Biochemist: What is the target, and where is its site?

Structural biologist: It is a YdcF family protein from Alteromonadales. The site combines helical surface, including a stretch near the C-terminus, with neighbouring loops. Every structure and binding effect we discuss comes from a prediction model, not from a laboratory measurement.

Biochemist: The target sequence is: MSELILQLGAPNLANGQLSSIAQARCETTFHCWQQAPSQFIMCTGGFGAHFNQSTRLHANWVQDYLVNLGVPSDKFLAPVASRFTFEDASLSLAPLTELKTRFGLTQLTLVTSDFHMPRVQLIFNALLLSGAQPLLRRDQLIYLPAPTPLPKPEQQALVAHEQSVMAREQHNIAAYQQALAPIKKS

The starting design, a 68-residue minibinder, is: SEKEEIRELLKRYINDPNSLSDEEKRALYDYLDAHLDEVLEDFPELNEDGGMTIDSAFIMLRVYMKQQ

A model of the two together, with the target as the first chain:
């Protein structure tokens, strides 16, 4: 188990089903998996009032979709029950570190929507590639964007929202890094 | 109320993370971990002060709790 696909969660529809955005991510993951079926898949997405109000983890809905497309159920690792984008990265660190330590993680392919990639790359680069002991080298991390199956005005609104939250995300990264810093001598 | 106690702990933490005891940090973390969406809806003014946001405070608390 040296190669892993990590699919990031997207909000469920109000009825609890996967959105067209989430389905496009699933189709992208499936195509990637078909190119090298020995890869494992880990999915993110838990619960949240504005994310997933169903009785099941978003990641479990994603897994069911991929199984229905033809991915064997034994290809899935335990899901990451993230509630927002920063948690996609921060909660993935422990299971990714465990996989690297025990089995050797040589490649991580990260699937999210094209409009979301700038923010996702900002977070994952900071948490996976930086610091004194980075989890991965840059050449081990592949960002694979899924197309967004929505009309252009709606895609523009999604991009505008992403731009509006980038500063907040940089603060989240800084807070995380500050909390990890060694305690200074008084 | 519990909600008002948490608001006060959160405001203190945002102002100065060292102003809370370990027990207070754990209580705040446990509440935020269970109720983050509700806290974001109930106390939006805590995100308006130009300092640490509720999200950032929760992220920092999680790191501290994992170090325990």
């Amino acid at each position: 188990m040296s190669e892993l696909i990590l699919q990031l969660g997207a909000p469920n529809l109000a009825n609890g089903q996967l959105s067209s955005i989430a389905q496009a991510r699933c189709e992208t993951t499936f195509h990637c998996w078909q190119q090298a079926p020995s890869q494992f898949i880990m999915c993110t997405g838990g619960f949240g009032a504005h994310f997933n109000q169903s009785t099941r983890l978003h990641a479990n809905w994603v897994q069911d979709y991929l199984v229905n497309l033809g991915v064997p159920s034994d290809k899935f690792l335990a899901p990451v029950a993230s509630r927002f984008t920063f948690e996609d990265a921060s909660l993935s660190l422990a299971p990714l570190t465990e996989l690297k330590t025990r089995f050797g993680l040589t490649q991580l392919t990260l699937v999210t929507s094209d409009f979301h990639m700038p923010r996702v790359q900002l977070i994952f680069n900071a948490l996976l590639l930086s610091g004194a002991q980075p989890l991965l080298r840059r050449d081990q991390l592949i960002y694979l964007p899924a197309p967004t199956p929505l009309p252009k005005p709606e895609q523009q609104a999604l991009v505008a929202h992403e731009q509006s939250v980038m500063a907040r995300e940089q603060h989240n990264i800084a807070a995380y890094q500050q909390a990890l810093a060694p305690i200074k001598k008084s | 109320s519990e909600k008002e106690e948490i608001r006060e702990l959160l405001k203190r933490y945002i102002n100065d993370p060292n102003s809370l005891s370990d027990e207070e940090k754990r209580a705040l973390y446990d509440y935020l971990d269970a109720h983050l969406d509700e806290v974001l809806e109930d106390f939006p003014e805590l995100n308006e002060d130009g300092g640490m946001t509720i999200d950032s405070a929760f992220i920092m608390l999680r790191v501290y709790m994992k170090q325990q």

The first mutant combines D37E, D55G and I59V. In binder helix 2, Asp37 touches the target's Gly48 and hydrogen-bonds to its Ala49 backbone. In helix 3, Asp55 forms a salt bridge with target Arg168, and Ile59 rests against target Phe86, Asn172 and Tyr176. What is the predicted binding consequence?

Structural biologist: Decline. The binder has no reliable placement. Glycine may loosen the helix and valine may underfill the interface, but the swaps cannot be separated. The start remains the working design.

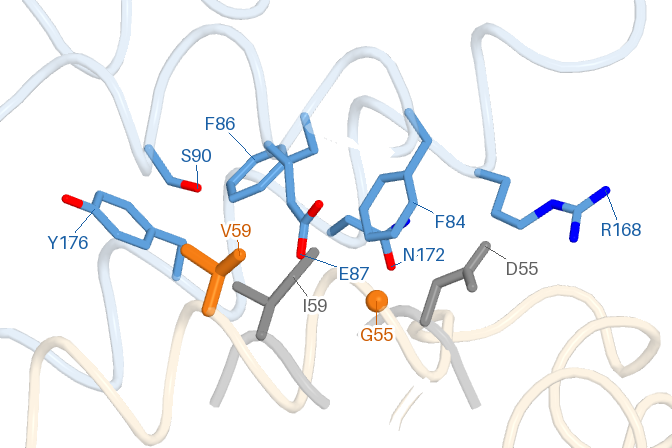
I59V and D55G near target Phe86, Arg168, Asn172 and Tyr176, with old side chains gray, new ones orange and target residues blue. Each close-up shows one of several predicted models, with close polar atoms joined by dashes; only those that persist from model to model count as bonds in the text.

Biochemist: Binder Val63, in helix 3, nestles against target Tyr176, Ala179 and Leu180. Is V63T an improvement over the working design?

Structural biologist: No, a predicted step backward, with the docking uncertain. Threonine has nearly valine's shape, so its hydroxyl probably suits this hydrophobic patch poorly.

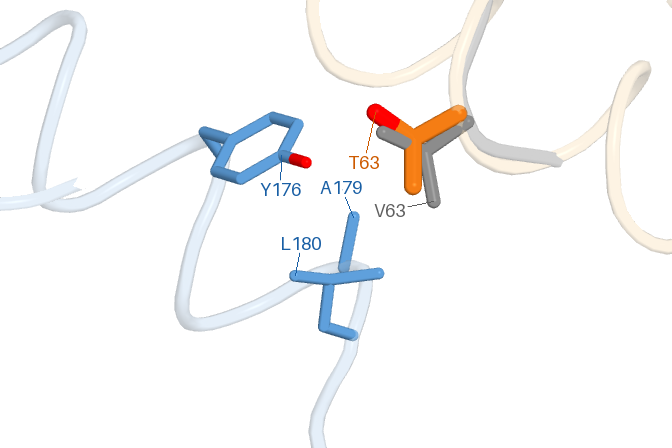
V63T overlaid on the working design's pose, beside target Tyr176, Ala179 and Leu180.

Biochemist: Binder Glu41, in helix 2, hydrogen-bonds to target His50. Is the E41R mutant a stronger binder?

Structural biologist: No, it is predicted to be weaker, and no dependable complex emerges. A long, positive side chain may be unwelcome beside that histidine.

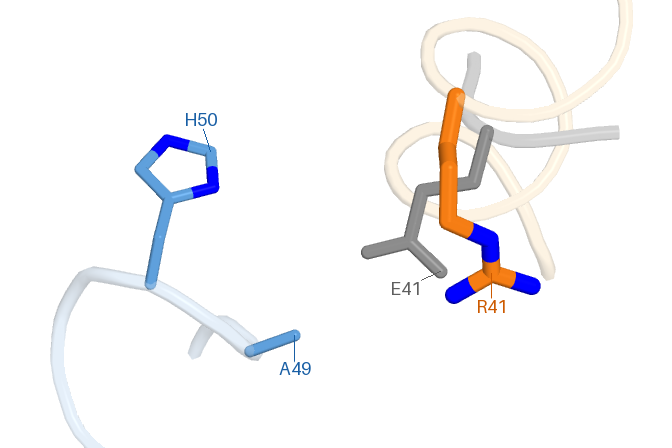
E41R near target Ala49 and His50.

Biochemist: Take D33S, L36I and R62Q. In binder helix 2, Asp33 holds target Arg83 through a salt bridge and a backbone hydrogen bond, while Leu36 touches target Phe84. In helix 3, Arg62 pairs with target Glu87 but lies near the like-charged Arg83. The predicted effect?

Structural biologist: Decline. The binding arrangement is unresolved. Removing the charge that pairs with Arg83 is a plausible cause, though any of the swaps could contribute.

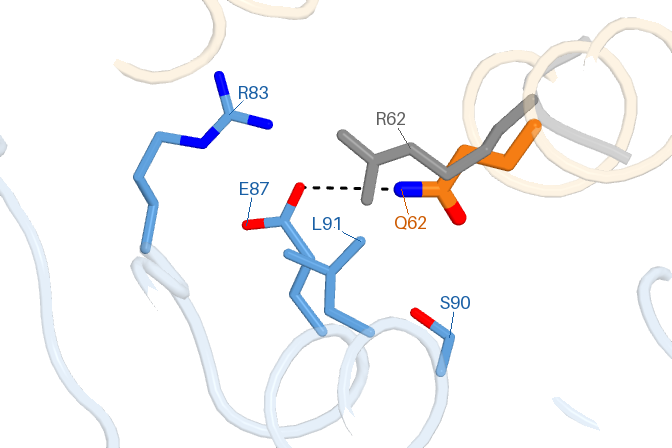
R62Q near target Arg83, Glu87 and Leu91.

Biochemist: In binder helix 3, Ser56 hydrogen-bonds to target Asn172 through both side chain and backbone, and Phe58 lies against target Arg83 and Phe84. Is S56M with F58D an improvement?

Structural biologist: No, the model ranks it lower and cannot place it with confidence. Losing the small hydroxyl, trading an aromatic ring for a charge, or both could be responsible.

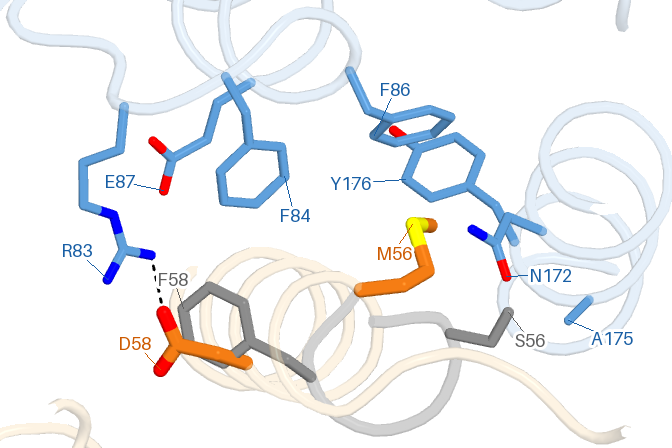
S56M and F58D near target Arg83, Phe84 and Asn172.

Biochemist: S56T alone keeps a hydroxyl where the binder's serine meets target Asn172. Does it bind more strongly?

Structural biologist: No, more weakly by prediction, without a settled pose. The extra methyl may crowd the spot, or threonine's branching may strain the helix.

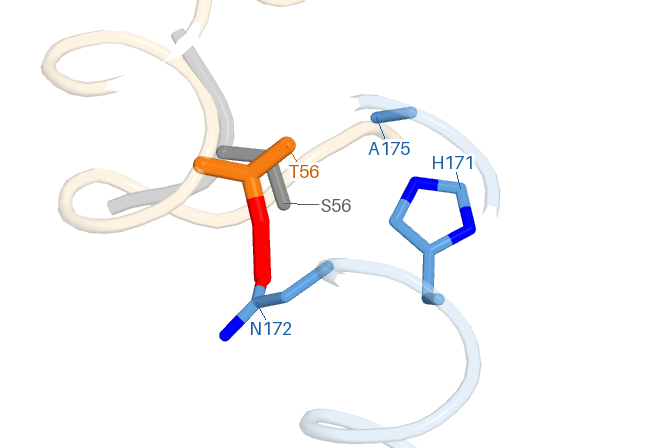
S56T near target His171, Asn172 and Ala175.

Biochemist: R62Y removes both the binder arginine's attraction to target Glu87 and its repulsion from target Arg83. A verdict on the predicted consequence?

Structural biologist: None. It ranks about level, so the working design stays. Tyrosine finds no lasting contact, which suggests that the attraction and repulsion roughly cancel.

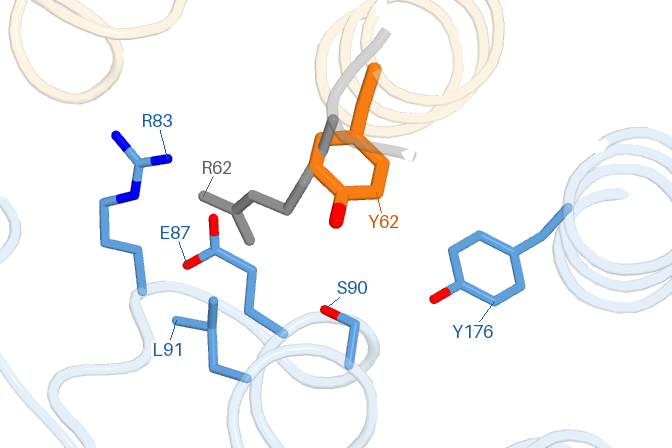
R62Y near target Arg83, Glu87, Leu91 and Tyr176.

Biochemist: Binder Met60, in helix 3, lies along target Ala175 and Gln178. Is M60L an improvement?

Structural biologist: No, a computed step backward, with no trustworthy placement. Both residues are hydrophobic, so shape probably matters: flexible methionine may follow this surface better than branched leucine.

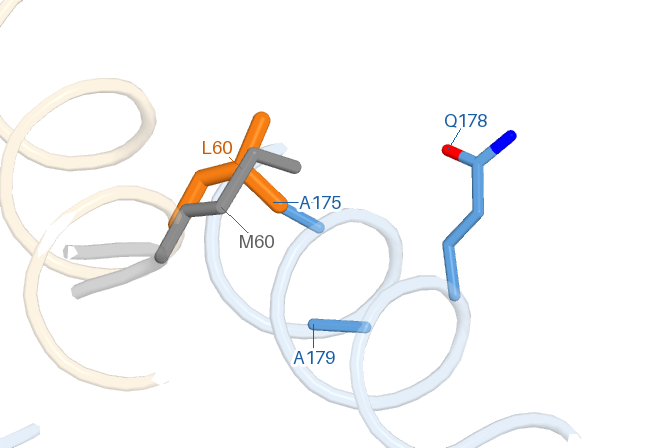
M60L near target Ala175, Gln178 and Ala179.

Biochemist: Consider Y29F, N47E and D55Q. The binder's Tyr29, in helix 2, and Asn47, in a loop, have no consistent target contact, while Asp55 pairs with target Arg168. Is this a stronger binder?

Structural biologist: Yes, predicted to be far stronger, and it becomes the working design. Gln55 gives up the salt bridge, settles against target Phe84 and Asn172, and hydrogen-bonds to the latter. Its longer, neutral side chain seems to suit that spot. Phe29 and Glu47 stay off the interface, but may share the credit.

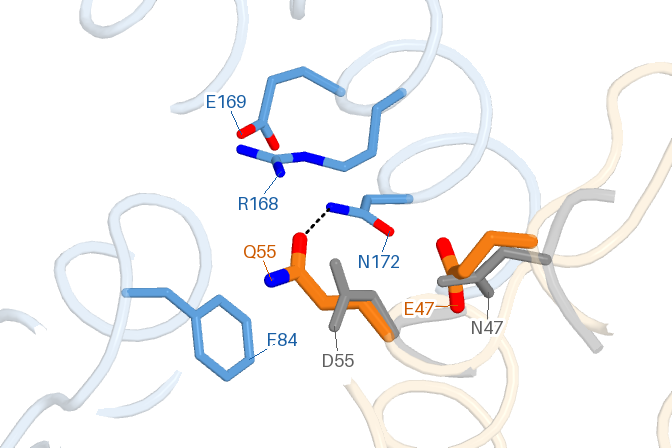
D55Q and N47E, with target Phe84, Arg168, Glu169 and Asn172.

Biochemist: Now E23D, E45D and Q67R. Glu23 and Glu45, in binder helix 2, have no regular target partners, and Gln67, in helix 3, only grazes target Ala179 and Leu180. The predicted effect?

Structural biologist: Decline, and a large one. Arg67 hydrogen-bonds to the backbone of target Ala179 and Ala181, and neither aspartate engages the target, so the contacts do not explain it. Aspartate favors helices less than glutamate does, which might unsettle helix 2.

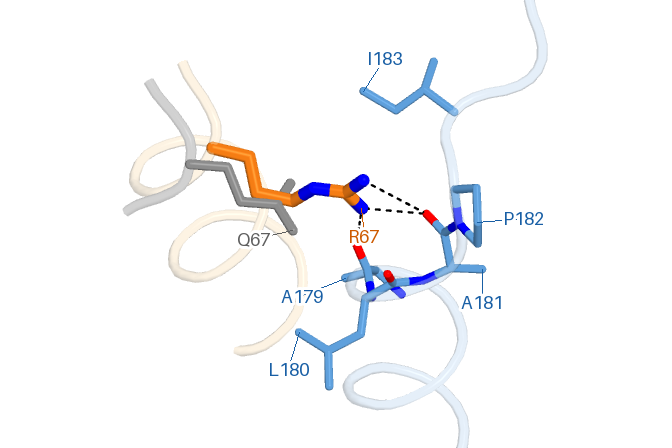
Q67R near target Ala179, Leu180 and Ala181.

Biochemist: Binder Met60 now covers target Ala175, Gln178 and Ala179, while Gln67 still brushes target Ala179 and Leu180. Is M60F with Q67I an improvement?

Structural biologist: No, a large predicted step backward, with no convincing complex. A rigid ring may fit poorly where methionine can bend, though Q67I could also contribute.

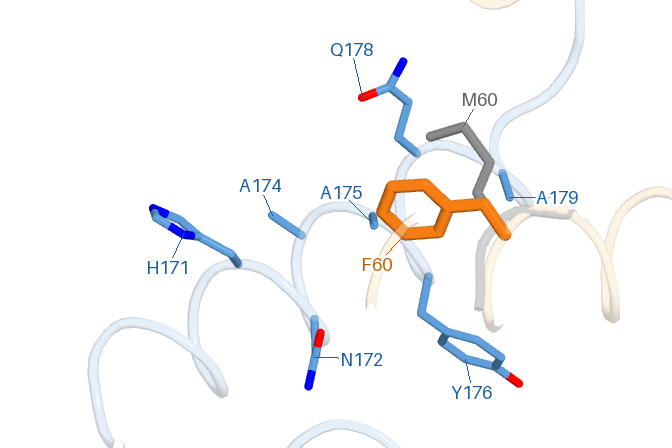
M60F overlaid on the working design's pose, beside target Ala175, Gln178 and Ala179.

Biochemist: Tyr13 and Asn15, in binder helix 1, make no persistent target contact. Do Y13F and N15K together give a stronger binder?

Structural biologist: Yes, far stronger in the prediction, and both join the working design. Neither new residue engages the target, so contacts offer no explanation. The pair might help the binder's own fold.

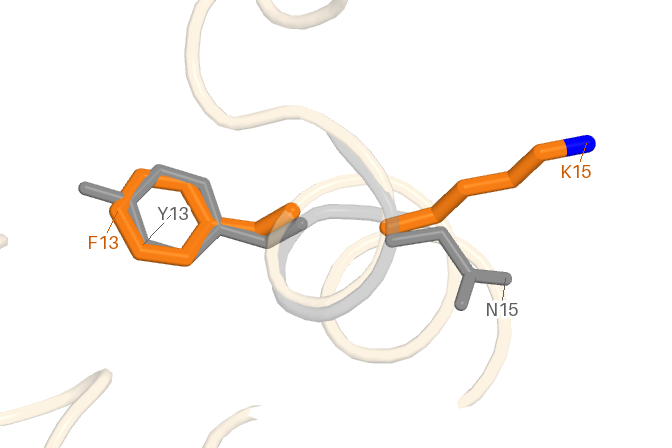
Y13F and N15K, with no target residue close enough to draw.

Biochemist: Pro44, in binder helix 2, also lacks a regular target partner. A verdict on the predicted consequence of P44S?

Structural biologist: Improvement, and it is carried forward. Ser44 gains no stable contact, and hydrogen bonds disappear between binder Glu41 and target His50, and between the binder's Ser56 backbone and target Asn172. The contacts do not account for the gain; perhaps replacing proline relaxes the backbone.

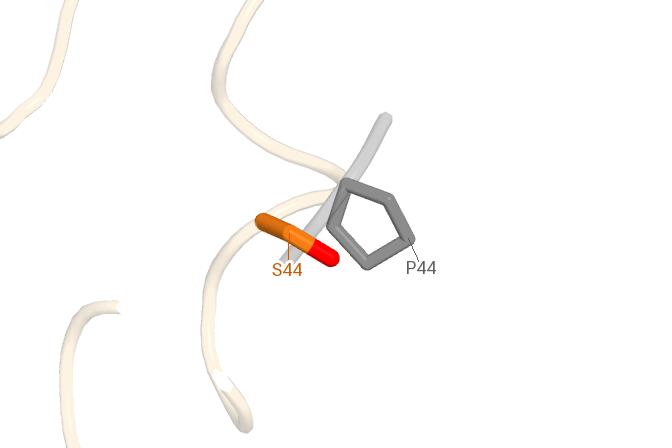
P44S, with no target residue close enough to draw.

Biochemist: Binder Leu36 and Phe58 both now press against target Arg83 and Phe84. Is L36A with F58L an improvement?

Structural biologist: No, a modelled step backward. Of those partners, Ala36 keeps only Arg83, and Leu58 only Phe84. Binder Ile59 also loses Phe84, although Asp37 gains contact with target Gly48. The smaller side chains probably cover this loop less completely.

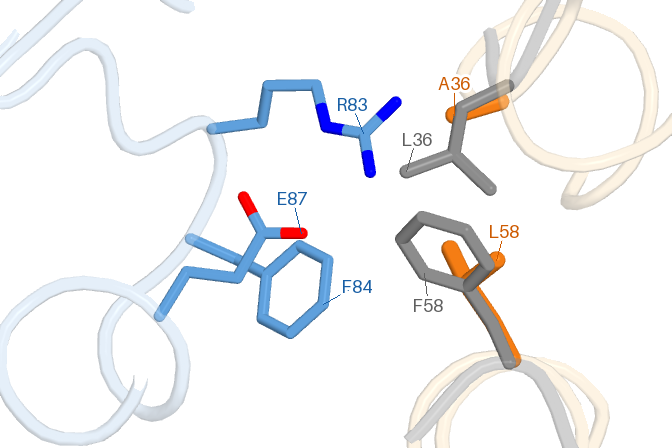
F58L and L36A near target Arg83, Phe84 and Glu87.

Biochemist: What about F58M with R62M? Binder Phe58 covers that same loop, and Arg62, still near target Arg83 and paired with Glu87, now touches target Leu91 too. Is this mutant stronger?

Structural biologist: No, it is expected to be weaker. Met58 only skims target Arg83 and Glu87, while Met62 meets target Tyr176. Binder Gln55 adds packing against target Asn172, but Ile59 loses target Phe84. Since R62Y made little difference earlier, I suspect the missing ring at 58, though no mutant isolates it.

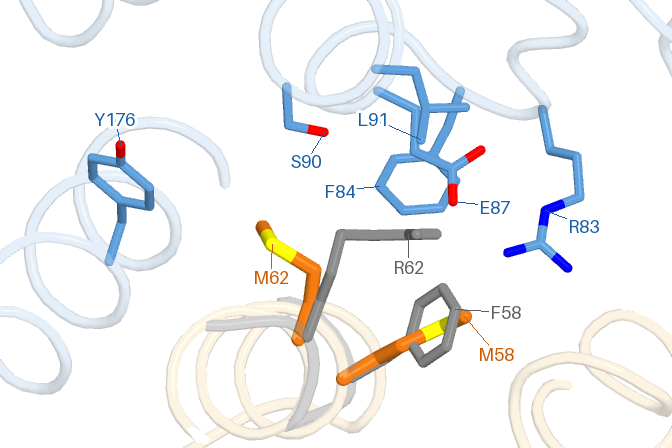
R62M and F58M near target Arg83, Phe84, Glu87 and Tyr176.

Biochemist: Lys66, in binder helix 3, has no sustained contact with the target. Is K66P an improvement?

Structural biologist: No, a major predicted setback, and the pose becomes uncertain. Proline lacks the backbone hydrogen that a helix needs, so it probably distorts the end of the main binding helix.

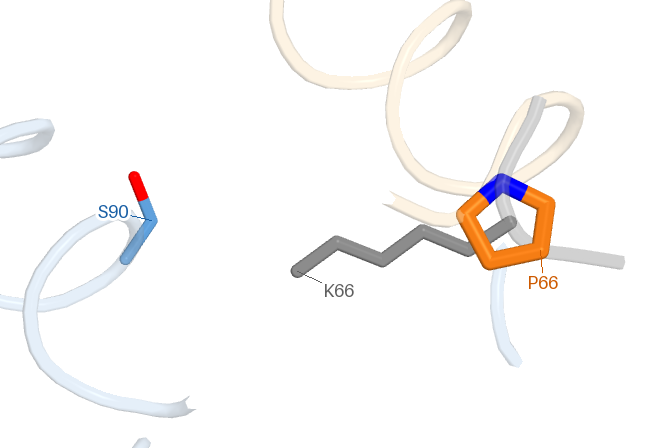
K66P overlaid on the working design's pose, with target Ser90.

Biochemist: Binder Gln55 touches target Phe84 and hydrogen-bonds to Asn172, while Met60 spans target Ala175, Gln178 and Ala179. What is predicted for Q55L with M60W?

Structural biologist: Decline. Leu55 keeps Phe84 but cannot make the hydrogen bond, and Trp60 keeps only the alanines. Binder Ser56 now bonds to Asn172 through its backbone instead of its side chain, Arg62 loses target Leu91, and Tyr64 loses target Ala179. The missing amide may matter, and bulky tryptophan may shift the helix.

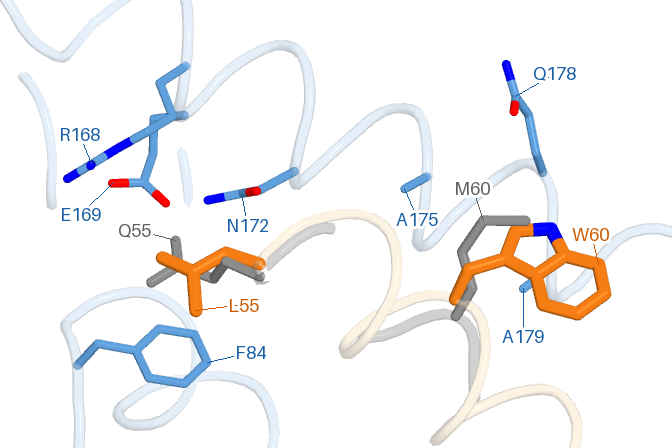
M60W and Q55L near target Phe84, Asn172, Ala175, Gln178 and Ala179.

Biochemist: Take Q55M, V63D and Y64F, all in binder helix 3. Gln55 meets target Phe84 and Asn172, Val63 sits against target Tyr176, Ala179 and Leu180, and Tyr64 touches that same alanine. Is this a stronger binder?

Structural biologist: No, predicted to be far weaker, with no reliable docking. A charge against the hydrophobic patch is the likeliest cause, in keeping with V63T, but the other swaps may add to it.

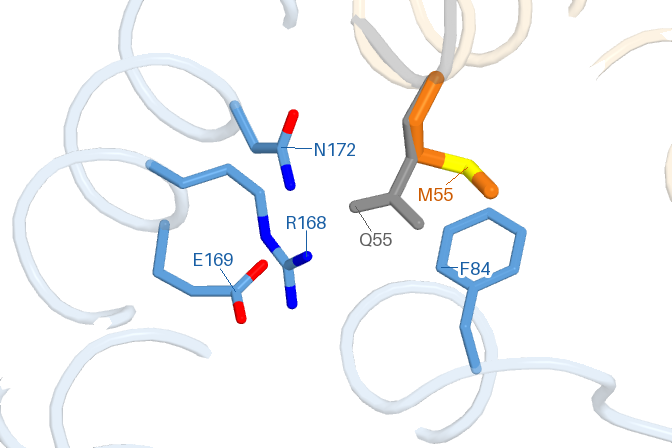
Q55M overlaid on the working design's pose, beside target Phe84, Arg168 and Asn172.

Biochemist: Which design comes out best overall?

Structural biologist: The one carrying Y13F, N15K, Y29F, P44S, N47E and D55Q. It is predicted to bind far better than the start, with a confidently modelled interface.

Its sequence is: SEKEEIRELLKRFIKDPNSLSDEEKRALFDYLDAHLDEVLEDFSELEEDGGMTIQSAFIMLRVYMKQQ

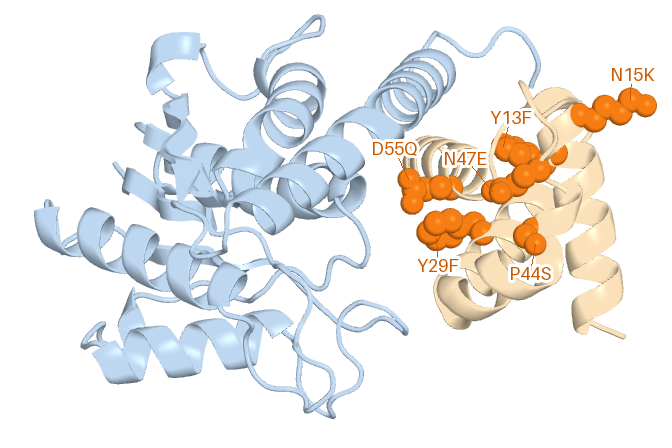
The whole final complex, with the target pale blue, the binder pale orange and side chains that differ from the start as orange spheres.

Biochemist: So what does this target want from a binder?

Structural biologist: The predictions favor a helix that lays hydrophobic Ile59, flexible Met60 and nonpolar Val63 along the target surface from Asn172 to Leu180, with Tyr64 alongside. Target Asn172 takes hydrogen bonds from a neutral amide at binder position 55 and a small serine at 56. The target's Arg83 and Phe84 appear to prefer ample cover from binder Leu36 and aromatic Phe58, with Asp33 supplying a negative charge. Binder position 62 seems more tolerant, at least of tyrosine.

The predictions argue against polarity at binder position 63, threonine at 56, leucine and probably rings at 60, arginine at 41, shrinking 36 and 58 together, and proline in helix 3. They also favor attention to residues outside the interface, where swaps can bring large computed gains without touching the target.